Side-chain edits to a minibinder against a YdhG-like domain

An acidic protein surface is a difficult place to bind, because its carboxylates are well solvated and a partner must replace the water it displaces while finding enough nonpolar area to pack against. The site considered here, on a YdhG-like domain-containing protein from unclassified Ignavibacteriota, poses this problem: helices rich in glutamate lie beside a loop and a strand that each offer a phenylalanine. The binder is a helical miniprotein of 65 residues. All structures, and all gains, losses and ties reported here, are computed estimates rather than measurements.

Target sequence: MAVKYQFLEEYLETLPINQREIVEELDRYVLNSSDKISFKFSYGLPFYEYIKNVCYINCKKNGVVNLGFWNGKFLKDIPGLEFEGRVMIKAFTYRILEDINEEVLVYSLHEALRLQDEMY

Starting binder sequence: RTKAEVFDYILTTLAWMARNIRIFKQIYEEEGELSDETIDGFVSSQNRLGDKLARLIEEYKHAPN

In the starting model, the binder's first helix runs from target Glu25 and Arg28, past Asp27 and Phe39, to Phe7 and Gln6 in the loop near the target's amino terminus. Its second helix meets the same loop and target Glu9 and Glu13. Each candidate is compared with the parent, the best design up to that point, and all edits are to the binder.

The first candidate combines Ile23Asp and Ser45Asn, and its predicted binding is, in short, far worse. In the parent, Ile23 of the first helix packs against target Phe7, and Ser45 of the second helix against target Glu9. The candidate has no reliable bound pose, so its contacts are unknown. A carboxylate beside an aromatic ring is plausibly costly to desolvate, but the two edits cannot be separated.

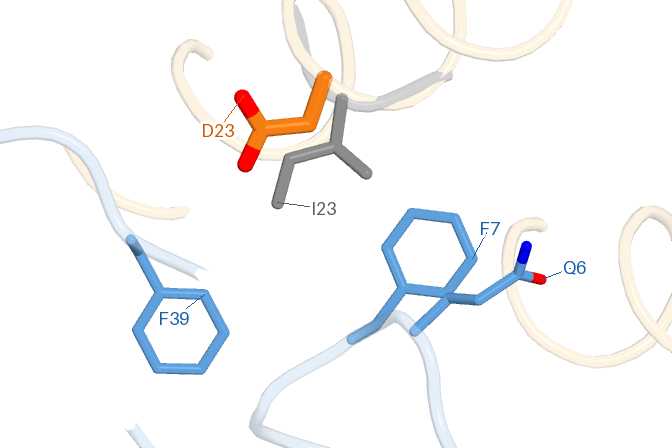
Ile23Asp overlaid on the parent's pose near target Gln6, Phe7 and Phe39, with the old side chain gray, the new one orange and target residues blue. In every panel, a dashed line is a polar contact in that particular model; some don't hold up in repeat predictions, and the text doesn't count them.

For Ile23Asn alone, the short version is a much weaker predicted interaction. Again the complex cannot be modelled with confidence. Asparagine is neutral, so charge is not needed to cause the loss; the likelier reading of both substitutions is that target Phe7 needs a hydrophobic neighbor here.

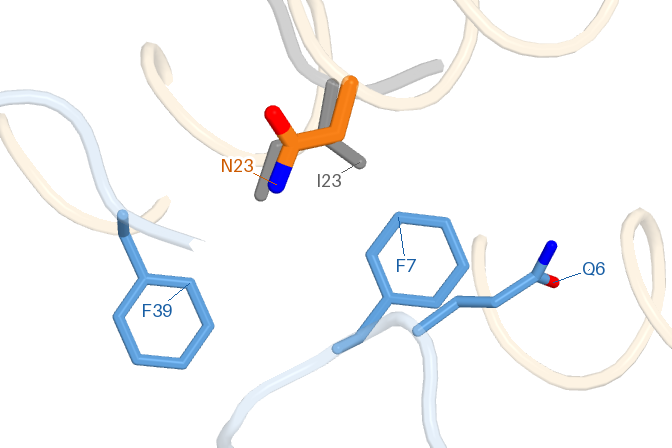
Ile23Asn with target Gln6, Phe7 and Phe39.

The computed consequence of Asn20Thr for complex formation is a large loss. The parent's Asn20, on the first helix, both rests on target Phe7 and hydrogen bonds to target Glu9. No dependable pose emerges with threonine, whose shorter, branched side chain may be unable to serve both partners.

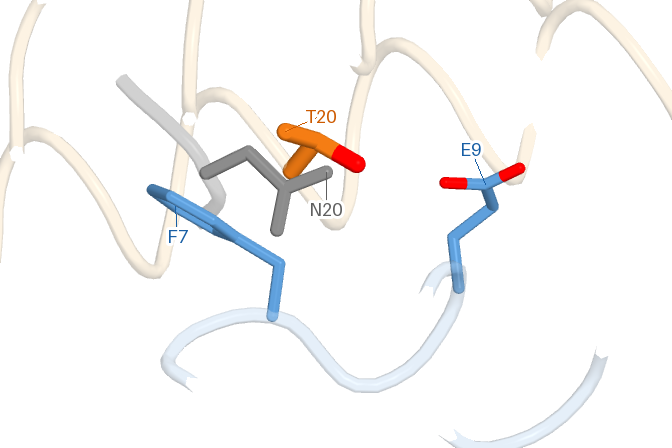
Asn20Thr with target Phe7 and Glu9.

Relative to the parent, Arg19Lys is predicted to bind worse. Arg19, also on the first helix, forms a salt bridge with target Asp27 and packs against target Phe39, whereas the lysine candidate's placement is uncertain. Because the charge is conserved, the result suggests a role for the flat guanidinium group, which can pair with a carboxylate while lying against a ring.

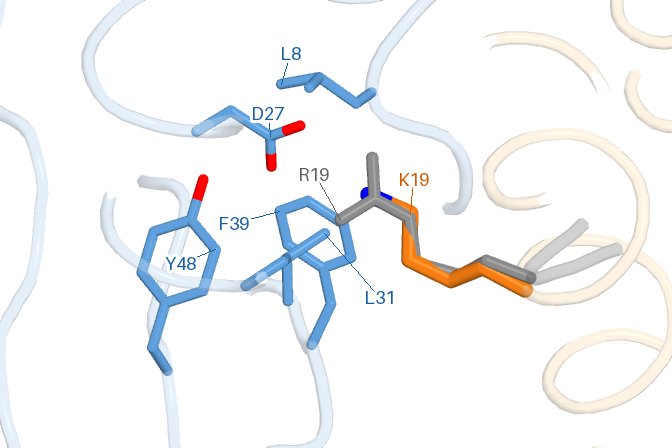
Arg19Lys with target Leu8, Asp27, Leu31, Phe39 and Tyr48.

For the binder carrying Phe24Tyr and Ser45Asp, modelled association is strongly disfavored. Phe24, on the first helix, only grazes target Phe7 in the parent, while Ser45 lies against target Glu9. There is no trustworthy pose to inspect. Aspartate would put like charges side by side, a reasonable suspect, although the added tyrosine hydroxyl may also contribute.

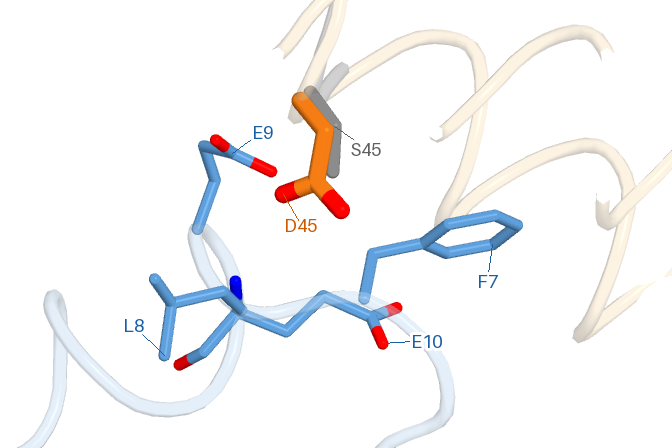
Ser45Asp overlaid on the parent's pose near target Phe7, Leu8, Glu9 and Glu10.

The prediction for Glu37Lys is, in a word, better. Glu37, on the second helix, has no persistent contact with the target, but Lys37 hydrogen bonds to the backbone of target Lys4. An ammonium group can donate to a backbone carbonyl where a carboxylate cannot, and the charge reversal probably also suits the acidic surroundings. This candidate becomes the parent.

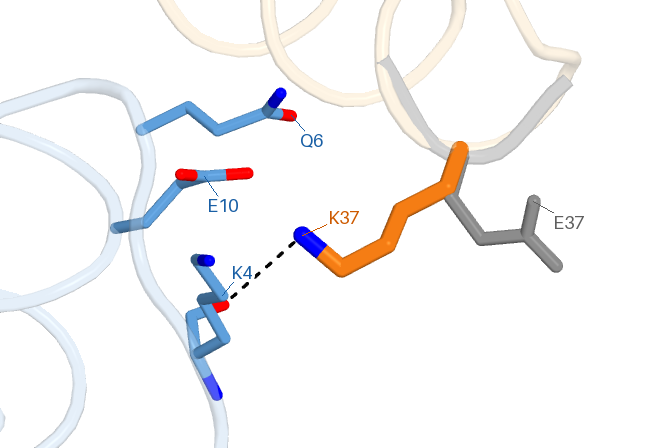
Glu37Lys with target Lys4, Gln6 and Glu10.

The short version for Phe24Ser with Arg48Gln is that binding is expected to be far worse. Arg48, on the second helix, packs against target Glu13 and forms a salt bridge with it. Glutamine gives up that charge, and serine removes a ring at the edge of target Phe7 that may also support the binder's fold. Without a credible pose, neither edit can be singled out.

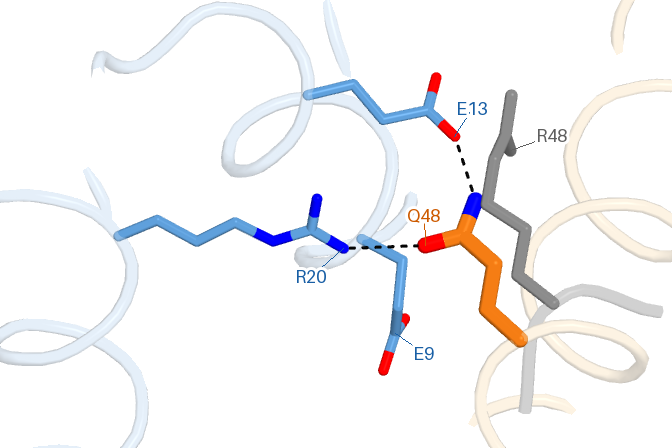
Arg48Gln with target Glu9, Glu13 and Arg20.

Asp40Lys together with Arg48Tyr yields a gain in predicted complex formation. Position 40, on the second helix, has no lasting target contact with either residue. Tyr48 trades the salt bridge to target Glu13 for packing on target Glu9 and a hydrogen bond to target Glu24. Elsewhere, binder Lys37 also reaches the backbone of target Val3, and binder Ser45 comes to touch target Phe7. The salt bridge is evidently dispensable in this combination. The new tyrosine contacts may account for the gain, but so may a longer-range attraction between Lys40 and the acidic surface. Both edits are carried forward.

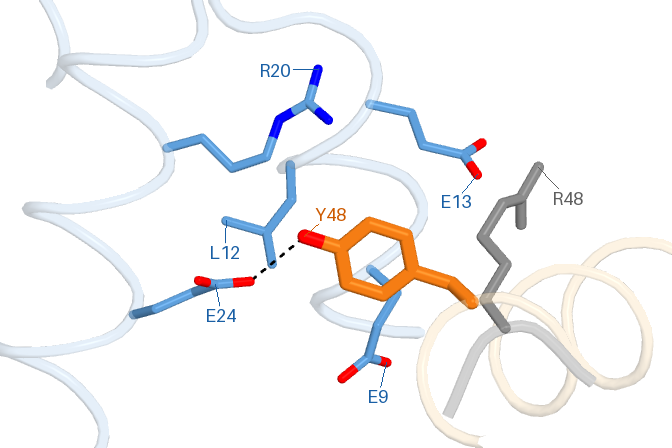
Arg48Tyr with target Glu9, Leu12, Glu13, Arg20 and Glu24.

Against this new parent, Phe42Lys with Leu49Tyr is predicted to bind far worse. Both positions are on the second helix, where Phe42 contacts target Phe7 and Leu49 contacts target Glu9. The candidate does not settle into a convincing pose. Lysine brings a charge into the nonpolar group around target Phe7, and tyrosine may be too bulky in place of leucine; either could be responsible.

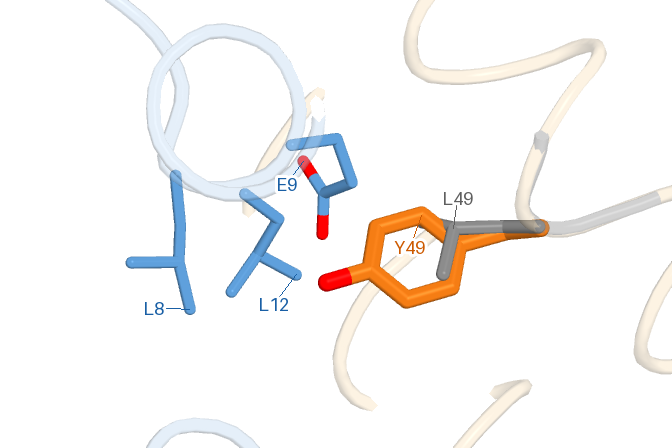
Leu49Tyr overlaid on the parent's pose near target Leu8, Glu9 and Leu12.

With Trp16Gln and Ser45Ala, computed association is strongly favored over the parent. Trp16, on the first helix, packs on target Glu24 and hydrogen bonds to target Asp27; Gln16 keeps only the hydrogen bond. Ala45 packs against target Phe7 and Glu9 as serine did. Elsewhere, binder Tyr9 gains a hydrogen bond to target Arg28, binder Ser44 gains one to target Glu13, and binder Tyr48 now packs on that glutamate, while binder Lys52 loses a salt bridge to target Glu24. A slimmer residue at 16 may let the helices seat more closely, and alanine favors a helix and has no hydroxyl to bury. Their separate shares are unknown, and both pass into the new parent.

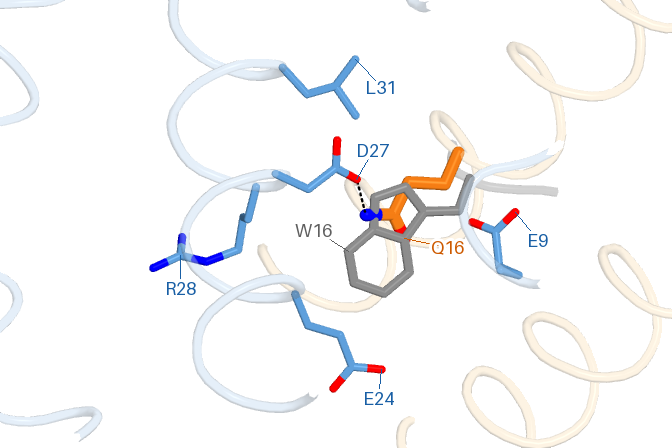
Trp16Gln with target Glu9, Glu24, Asp27, Arg28 and Leu31.

In a word, the predicted effect of Phe42Leu is neutral. Leucine packs against target Phe7 as phenylalanine does. Binder Ile23 picks up contact with target Phe39, and binder Thr38 loses its packing on target Gln6. Taken with the lysine candidate, this suggests that position 42 calls for hydrophobic bulk but not necessarily a ring. The parent keeps Phe42.

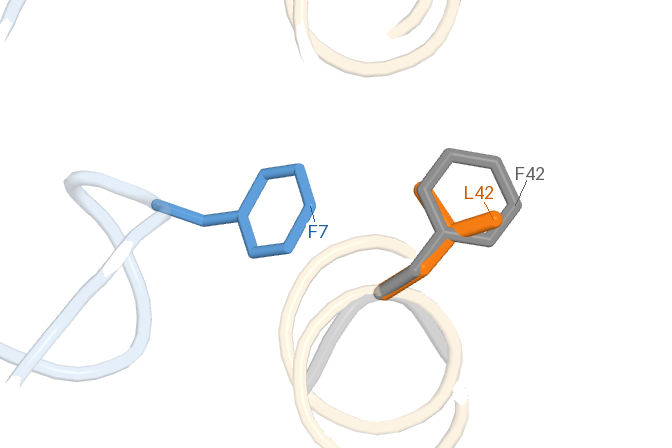
Phe42Leu with target Phe7.

For Tyr9Arg, the short version is little or no change in predicted binding. Tyr9, on the first helix, packs against and hydrogen bonds to target Glu25 and Arg28. Arginine forms a salt bridge with the glutamate and still packs on the target's arginine, but brings a like charge close to it. Attraction and repulsion plausibly cancel, and Tyr9 stays.

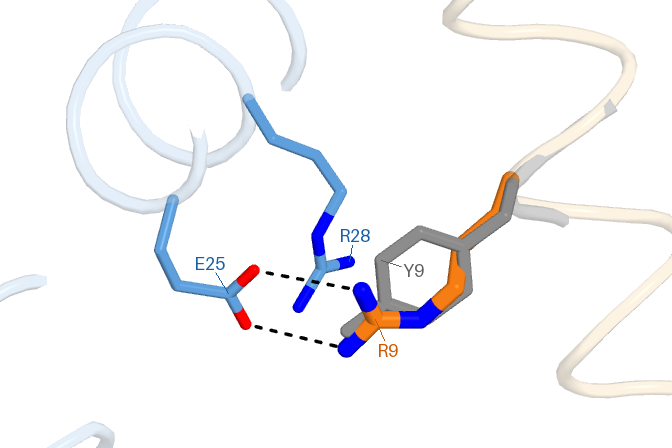
Tyr9Arg with target Glu25 and Arg28.

The modelled consequence of Ala15Arg with Lys37Glu is a loss of binding. Ala15, on the first helix, scarcely reaches target Leu31, whereas Arg15 packs on it and hydrogen bonds to target Asn32. Glu37 gives up the hydrogen bonds to the backbone of target Val3 and Lys4. Since this reverses an edit that helped on its own, it is the likelier cause, and the added arginine contacts do not appear to compensate.

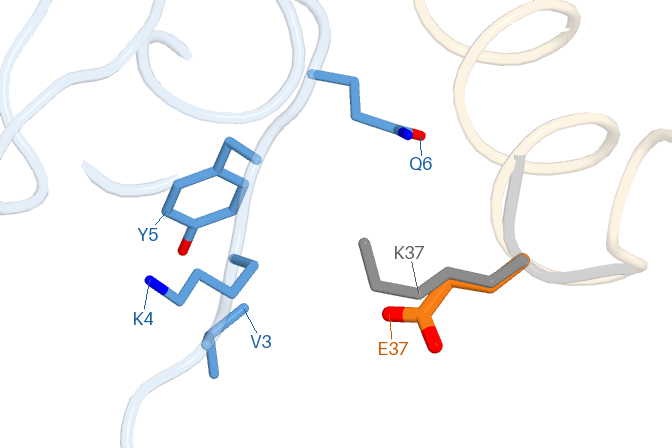
Lys37Glu with target Val3, Lys4, Tyr5 and Gln6.

Relative to the parent, Gln16His with Lys37Asp is expected to bind far worse. Histidine preserves the hydrogen bond to target Asp27, but Asp37 has no stable target contact, and binder Tyr9 loses its hydrogen bond to target Arg28. That bond is also absent with Trp16, hinting that a ring at 16 affects how the first helix sits. The loss may reflect this as well as the acid at 37.

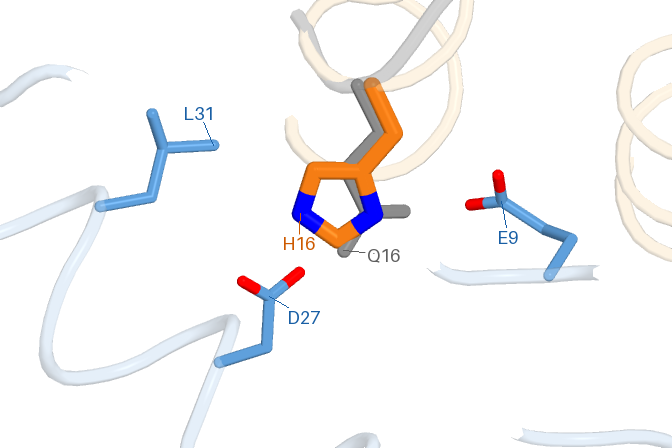
Gln16His with target Glu9, Asp27 and Leu31.

For the binder carrying Ala15Leu and Lys37Pro, predicted association falls far below the parent's. No reliable pose is obtained. Proline cannot donate the hydrogen bonds that Lys37 makes to the target's loop and may distort the second helix. Whether leucine helps or hinders beside target Leu31 remains unresolved.

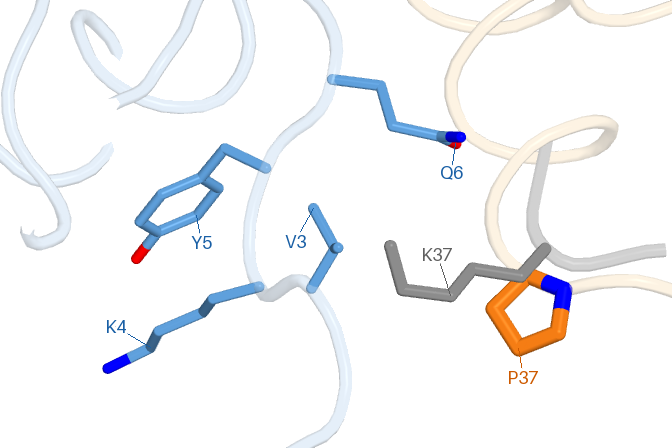
Lys37Pro overlaid on the parent's pose near target Val3, Lys4, Tyr5 and Gln6.

Summed up briefly, the prediction for Gly41Lys with Ala45Leu is much worse. Gly41, on the second helix, only brushes target Phe7 and Glu10; Lys41 packs on both and forms a salt bridge with target Glu13. Leu45 keeps the partners of alanine. On the first helix, binder Thr12 gains a hydrogen bond to target Asn32, but binder Tyr9 loses contact with target Glu25 and binder Asn20 loses its hydrogen bond to target Glu9. The added bulk, from either edit or both, appears to push the binder out of position.

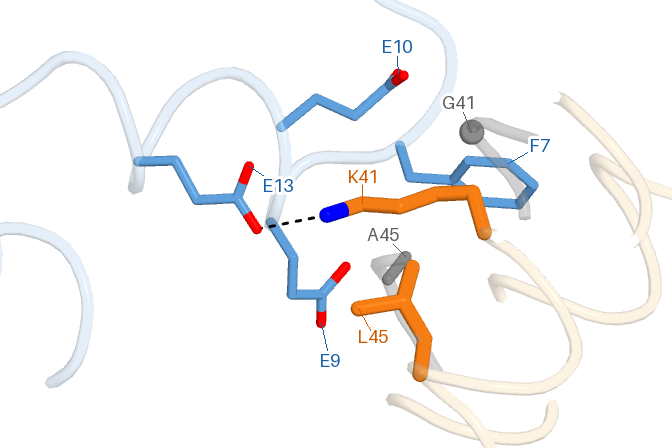
Ala45Leu and Gly41Lys with target Phe7, Glu9, Glu10 and Glu13.

The short version for Tyr9Asn with Asn20Tyr is far weaker computed binding. Asn9 no longer engages target Glu25 or Arg28. Tyr20 keeps the contacts of asparagine and adds packing on target Glu9, and binder Tyr48 gains contact with target Arg20. However, binder Gln16 and Arg19 both lose their links to target Asp27, and Arg19 leaves target Phe39. A shortened side chain at 9, an enlarged one at 20, or both may dislodge the first helix.

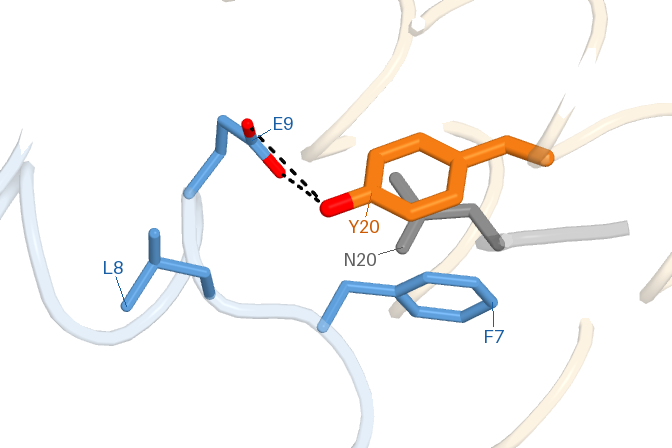
Asn20Tyr with target Phe7, Leu8 and Glu9.

The best design overall carries Trp16Gln, Glu37Lys, Asp40Lys, Ser45Ala and Arg48Tyr. It is predicted to bind far better than the starting design, and its interface is modelled with confidence.

Final binder sequence: RTKAEVFDYILTTLAQMARNIRIFKQIYEEEGELSDKTIKGFVSAQNYLGDKLARLIEEYKHAPN

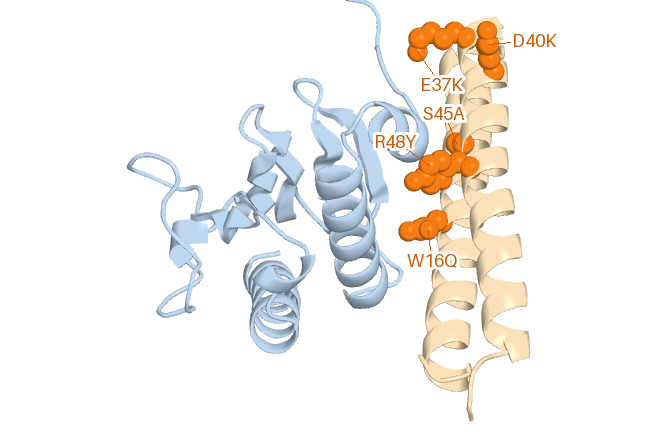
The whole final complex, with the target pale blue, the binder pale orange and side chains that differ from the start as orange spheres.

The predictions favor a binder that surrounds target Phe7 with nonpolar side chains, namely Ile23, Phe24 and either phenylalanine or leucine at 42. Along the first helix they favor Asn20 to link target Phe7 and Glu9, Arg19 to span target Asp27 and Phe39, and a long residue at 9, tyrosine or arginine, to reach target Glu25 and Arg28. On the second helix, Lys37 supplies a donor for the backbone of the target's loop. Gln16 with Ala45, and Lys40 with Tyr48, are favored as pairs: a slim donor for target Asp27 with a small residue against target Phe7 and Glu9, and an added positive charge with a ring that lies across the target's glutamates.

The predictions disfavor a polar residue at 23, threonine at 20 and lysine at 19. With less certainty, because the edits come in pairs, they also argue against an acid or proline at 37, a charge at 42 or 45, and added bulk at 20, 41 or 45. A new contact or salt bridge is not enough to improve predicted binding when established contacts are lost elsewhere.